The starting design was a 94-residue helical minibinder set against a putative minor capsid protein from Ligilactobacillus.

Target sequence: MIFPYRIPKAFCNQSVSIVLDGTKANLYGQKEKQPPINVDNVVFQLETIYSGDNNNRVKVADGTLFIFNQVSTPFPDIPVDSTGYIECEGEKYSISHISINKEPTSNNIWSYEVQVNAYQG

Starting binder sequence: SDEKMRELEELLRAFREIGGDNEEVRFLYMVLRIMIRIMRRQRRRRERGDDDDDDDDDDRLFFFVRKMARRAEAVLNRVLEERARARRRRRRSS

Co-folded model of the target and the binder:
Amino acid sequence: MIFPYRIPKAFCNQSVSIVLDGTKANLYGQKEKQPPINVDNVVFQLETIYSGDNNNRVKVADGTLFIFNQVSTPFPDIPVDSTGYIECEGEKYSISHISINKEPTSNNIWSYEVQVNAYQG
Amino acid sequence: SDEKMRELEELLRAFREIGGDNEEVRFLYMVLRIMIRIMRRQRRRRERGDDDDDDDDDDRLFFFVRKMARRAEAVLNRVLEERARARRRRRRSS
């Protein structure tokens, strides 16, 4: 089935660098960063995201990165339990949560939603 | 314009109300939600930078989102028609 619901590339005019933490320690016992993944044609929105009800709202994110299959280039493989940071326009943001949106009739990933916070090192 | 945005938001609301059990309708709801968020962000950026009266680029972006919304609306109408036919079959006992 041809999947007709792609985000127009004209909306996806940003680029990011994604730096994920490795899962194994090196020979010196340090958890190494993986090589940066440079992804073009993404959407990064700085926007405070809250959770909870109107009386007890808790800030959960400072922004969201959207990466779209068949639009963003390259389309990376990001495990949902990944940690690390992204860099956009010279600013770093720590990854706090990763969600996957899948196509309804296949096992293909349609997009990632990566929630981020201000980078704290 | 604000009226164009209102039409999209009404369609989005209809998808949310209908789509609890239908995976395709839920997916289309999510796609429309993301597109509308992106379009709102683009409009806010233009208002800060370009005095908010740039009509050609906004119309192009709205046209793309509206085209996607029309495709999604066709799916929604098919699902509603299928449900109505199923409901009539259950009520055909006289």

The binder's second helix formed most of the interface. Its F27, M30, V31 and I34 covered the target's W110, with F27 also reaching Y5 and P104, and I34 reaching F66 and F68. Binder R33 formed a salt bridge with target E113, while I38 lay against F11 and V43, and R41 against Q45. From the third helix, L61, F64 and M68 met the target's F11, P8 and Y5, respectively.

All structures and effects described here were computed, and none was confirmed by experiment.

## Candidate 1: R45Q

The binder was modified through R45Q, and its predicted affinity held steady. The arginine, in the second helix, had only grazed target N13, and the glutamine found no lasting partner. Binder E23 also lost contact with target P104. Position 45 appeared to contribute little, and the parent sequence was retained.

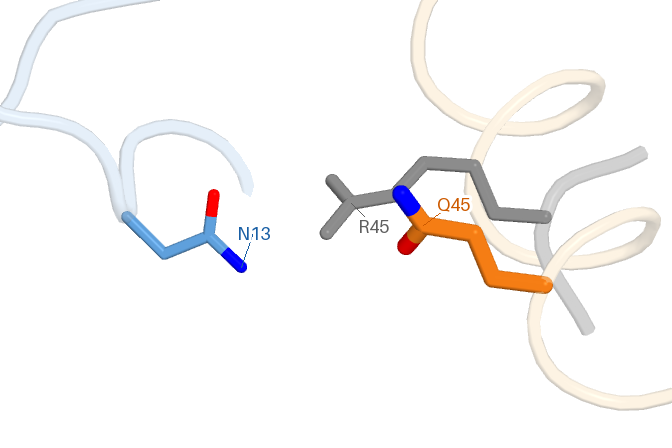
R45Q near target N13, with the old side chain in gray, the new one in orange and target residues in blue. The close-ups each come from a single predicted structure, whose polar contacts are dashed; some don't hold up in repeat predictions, and the text doesn't count them.

## Candidate 2: R41N

R41N was evaluated for its effect on binding, and the prediction was favorable. Asparagine packed against target Q45 as arginine had, and one turn away binder R37 gained a salt bridge to target E47. A shorter, neutral side chain may have left more room for that pairing. This became the parent sequence.

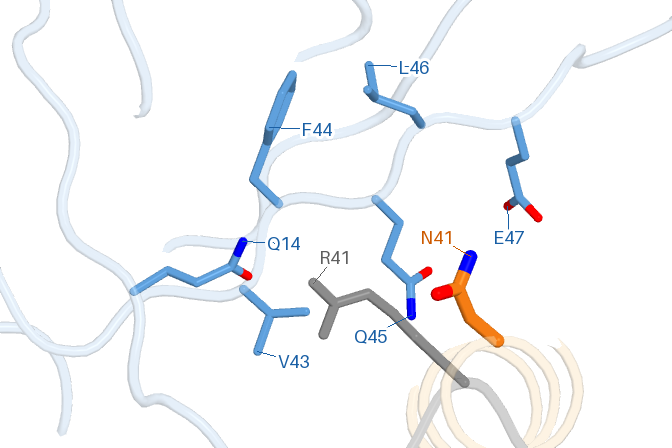
R41N beside target V43, F44, Q45 and E47.

## Candidate 3: R71L

The R71L variant was predicted to perform worse than the parent sequence. Arginine, in the third helix, had rested against target Y5, and with leucine the complex could not be modelled reliably. The edge of a tyrosine may suit a polar neighbor better than a purely hydrocarbon one. The mutation was dropped.

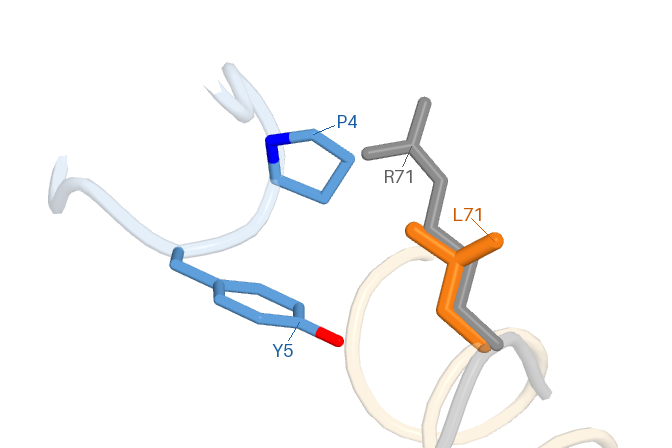
R71L near target P4 and Y5.

## Candidate 4: R37Y and R71L

With R37Y and R71L together, predicted affinity fell. Binder R37 had paired with target E47, hydrogen-bonded to T64 and the Q45 backbone, and packed on F66. Tyrosine could not supply its charge, but no dependable pose emerged, and R71L had already been detrimental alone. Neither mutation was kept.

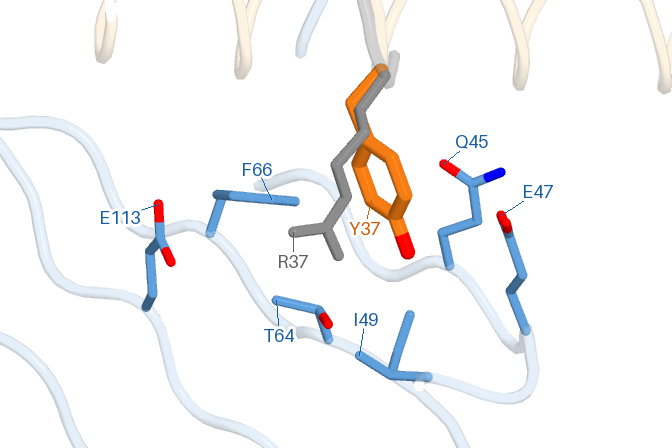
R37Y among target Q45, E47, T64, F66 and E113.

## Candidate 5: N41Q, L61F, F64I and R71L

The computed verdict on N41Q, L61F, F64I and R71L was unfavorable. The original residues had contacted target Q45, F11, P8 and Y5, respectively, so the set disturbed both binding helices at once. The variant's placement was uncertain, and with R71L again present, the other mutations could not be judged. The parent sequence stood.

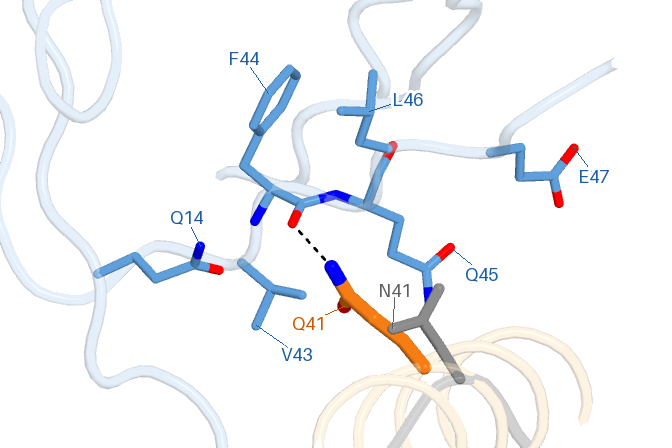
N41Q beside target V43, F44, Q45 and E47.

## Candidate 6: E23P, F27M, R45A and R60A

The variant carrying E23P, F27M, R45A and R60A outperformed the parent sequence in the prediction. Proline packed against target T105, whereas glutamate had only brushed P104. Methionine kept the phenylalanine's contacts with target F3, Y5 and P104 but gave up K102, E103 and W110. Neither arginine had held a steady partner, and of the alanines only A60 skimmed the target, at F11.

Elsewhere, binder I38 gained packing against target Q45 and F66 and a backbone hydrogen bond to Q45, while binder R44 lost a salt bridge to E47. The helix may have settled differently, though no single mutation could be credited. All four were carried forward.

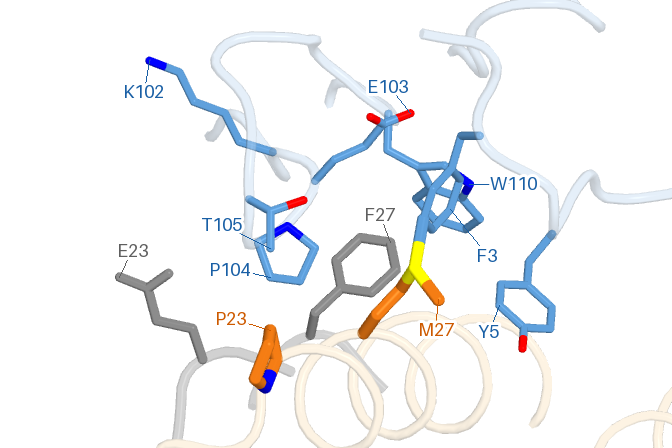
F27M and E23P near target F3, Y5, P104, T105 and W110.

## Candidate 7: E24N, M30L, R37Y and Q42M

Introducing E24N, M30L, R37Y and Q42M lowered the modelled affinity. L30 kept target N101 but lost W110. Y37 packed on target Q45 and F66, forfeiting the arginine's salt bridges to E47 and E113 and its hydrogen bond to T64. Positions 24 and 42 made faint contact at most, before or after. Lost aromatic packing and lost charge pairing were both plausible causes, and the set was discarded.

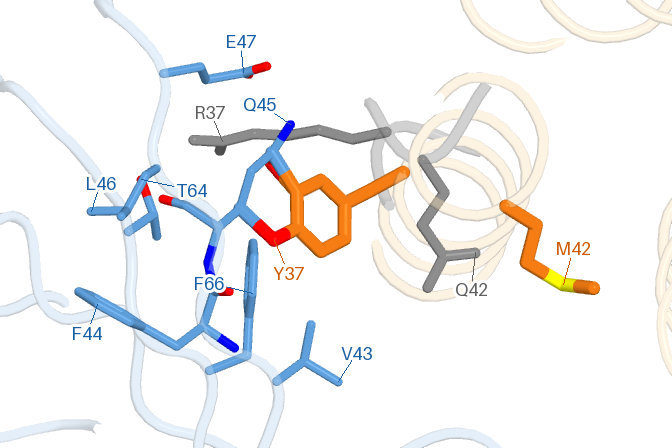
R37Y and Q42M near target V43, Q45, E47, T64 and F66.

## Candidate 8: I38M

I38M was assessed next, and its predicted effect was unfavorable. Methionine preserved the contacts with target V43 and F66 and the backbone hydrogen bond to Q45, but no longer packed against Q45. Binder R37 also lost T64 and F66. The compact, branched isoleucine probably fitted this spot better than a long, flexible chain, and it remained in place.

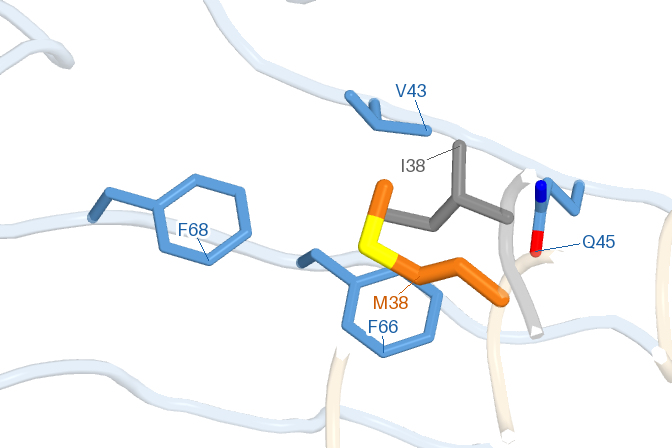
I38M among target V43, Q45, F66 and F68.

## Candidate 9: I34T

The I34T variant was computed to be on par with the parent sequence. Threonine packed against the same target aromatics, F66, F68 and W110, although binder R33 lost its salt bridge to E113. Both side chains branch at the beta carbon, which may explain why the smaller, more polar one was tolerated. The parent sequence was unchanged.

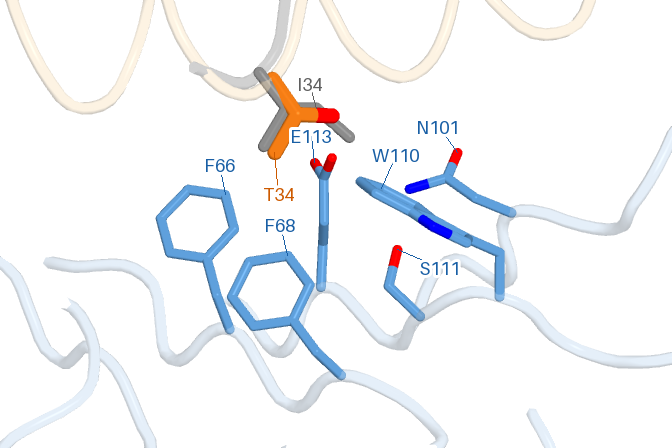
I34T facing target F66, F68 and W110.

## Candidate 10: E24R, I34L, L61A and R71F

Under E24R, I34L, L61A and R71F, predicted affinity dropped sharply. Binder E24 had been marginal, but I34 had occupied the target's aromatic cluster, L61 had covered F11, and R71 had both packed against and hydrogen-bonded to Y5. The mutations reshaped the first of these contacts, shortened the second side chain and removed the third's polar group. With no credible pose, the loss could not be apportioned, and none was adopted.

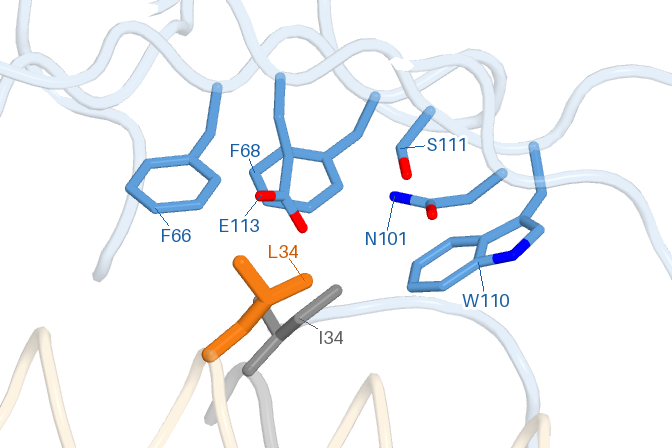
I34L facing target F66, F68 and W110.

## Candidate 11: M68V

For M68V, the predicted effect on binding was favorable. Methionine had packed on target Y5, which valine only just reached. Binder M35 gained contact with target F68, Q42 with F11, and D57 hydrogen-bonded to N13, while I38 lost V43. Less bulk in the third helix may have let the binder seat better elsewhere. V68 entered the parent sequence.

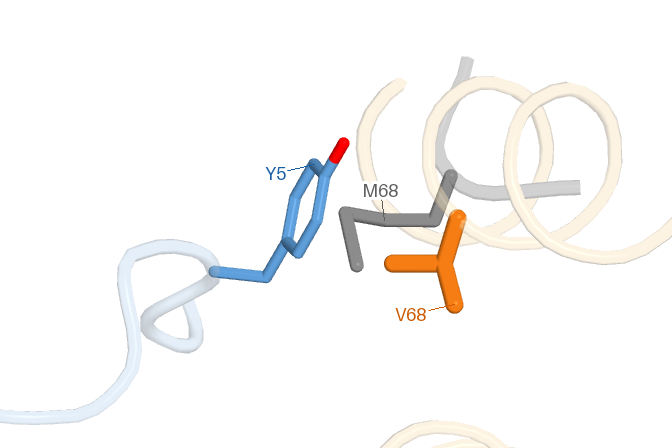
M68V beside target Y5.

## Candidate 12: I34T and R37K

The variant with I34T and R37K was predicted to do better than the parent sequence. T34 again kept the aromatic contacts. K37 retained the salt bridge to target E113 but relinquished E47, T64 and F66. Binder M30 gained target K102, and R33 lost E113. These contacts did not readily explain the improvement. The earlier neutrality of I34T pointed toward the lysine, but that test had used a different parent sequence. Both mutations were kept.

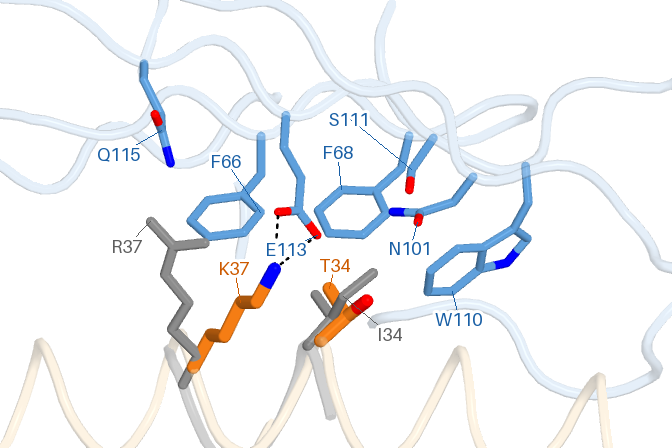
I34T and R37K near target F66, F68, W110 and E113.

## Candidate 13: V31M

When the binder was altered by V31M, its expected affinity declined. Methionine added target Y5 to the valine's contacts with F3 and W110. Farther away, however, binder M35 lost target F68, D57 lost N13, and A60 lost P8. The longer side chain may have propped the binder away from the surface, and valine stayed.

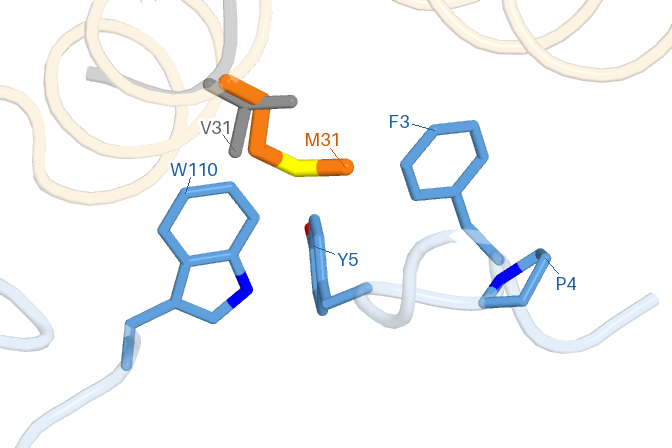
V31M among target F3, P4, Y5 and W110.

## Candidate 14: E24T

The prediction for E24T was unfavorable. Glutamate had no stable partner, and threonine only lightly touched target Y5. Binder M27 and V31 gained packing on Y5, but V31 lost target F3, D57 lost N13, and A60 lost P8. This suggested a small shift of the whole binder, without a clear local cause. The mutation was set aside.

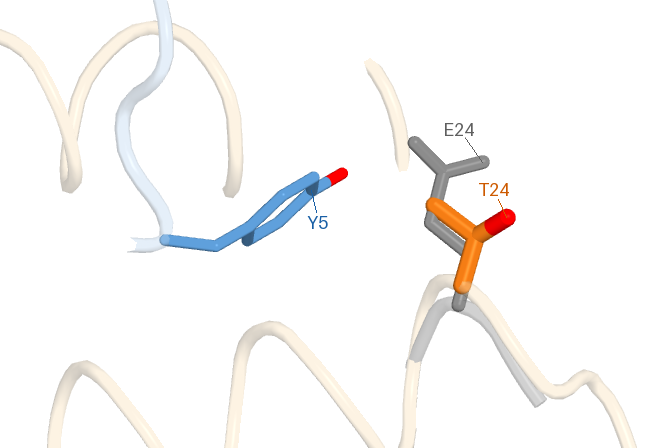
E24T near target Y5.

## Candidate 15: R71D

In the modelling, the R71D variant surpassed the parent sequence. Arginine by now made only glancing contact with target Y5, whereas aspartate packed against it and formed a hydrogen bond. Binder M27 and L28 also closed on Y5; M27 gained target P4 but lost F3 and W110, and V31 lost F3. A short carboxylate is well suited to accept a bond from a tyrosine hydroxyl, which leucine and phenylalanine could not do. This became the parent sequence.

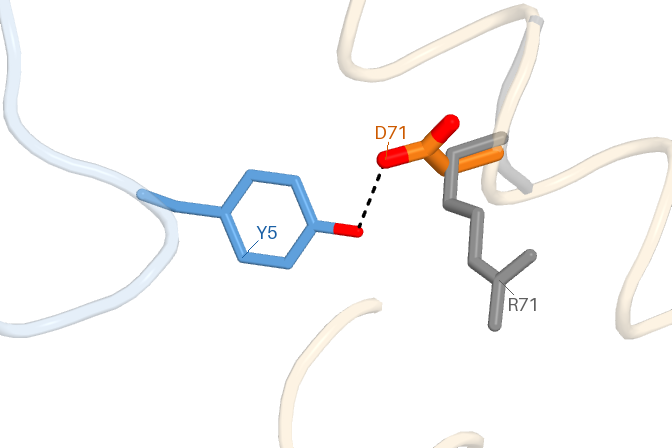
R71D beside target Y5.

## Candidate 16: V31M

V31M was introduced into the new parent sequence, and predicted affinity fell steeply. Methionine added target F3 to the valine's Y5 and W110, while binder M27 lost P4 and L61 lost I7. As before, a local gain came with losses elsewhere, suggesting that the site had little room to spare. The mutation was not retained.

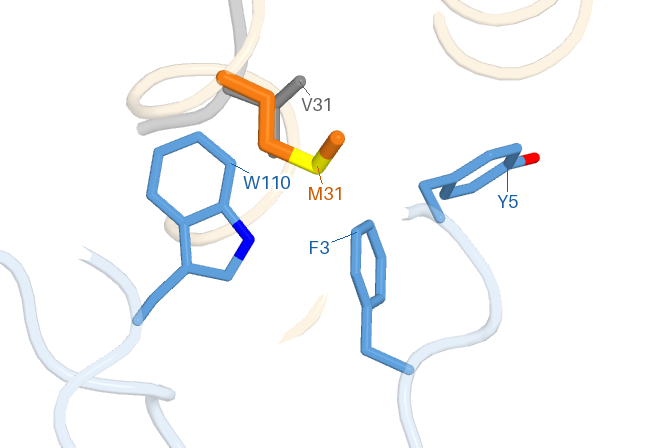
V31M among target F3, Y5 and W110.

## The resulting design

Candidate 15 was the best design, carrying E23P, F27M, I34T, R37K, R41N, R45A, R60A, M68V and R71D. Its interface was modelled with confidence, and it was predicted to bind far better than the starting design.

Final binder sequence: SDEKMRELEELLRAFREIGGDNPEVRMLYMVLRTMIKIMRNQRRARERGDDDDDDDDDDALFFFVRKVARDAEAVLNRVLEERARARRRRRRSS

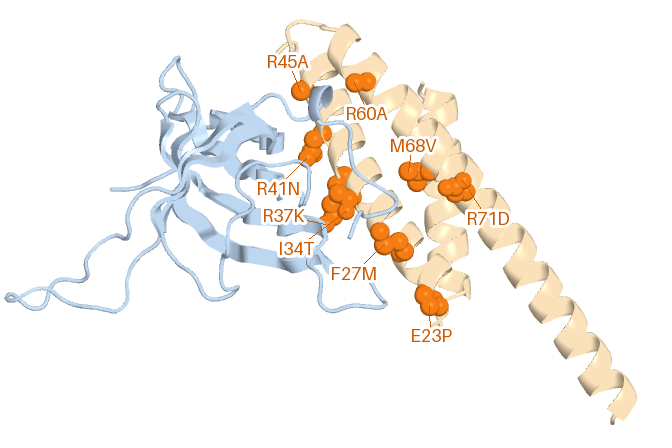
The final complex, with the target in pale blue, the binder in pale orange and the side chains that differ from the start as orange spheres.

The predictions favored a close fit to the target's aromatic residues, using side chains of modest size. Binder M30, V31 and T34 covered target W110, and T34 and I38 covered F66 and F68. Branched residues suited this stretch: valine at 31, isoleucine or threonine at 34, and isoleucine at 38. Target Y5 was surrounded by binder M27, L28, V31, F64, K67 and V68, with a short hydrogen-bond acceptor preferred at 71. Binder L61 and F64 covered target I7, P8 and F11, although neither was tested alone.

Around this core, the predictions favored a positive charge at binder position 37 facing target E113, and asparagine at 41 against Q45. They argued against methionine at 31 or 38, threonine at 24 and hydrophobic residues at 71, and, less certainly because it was never tried alone, against tyrosine at 37.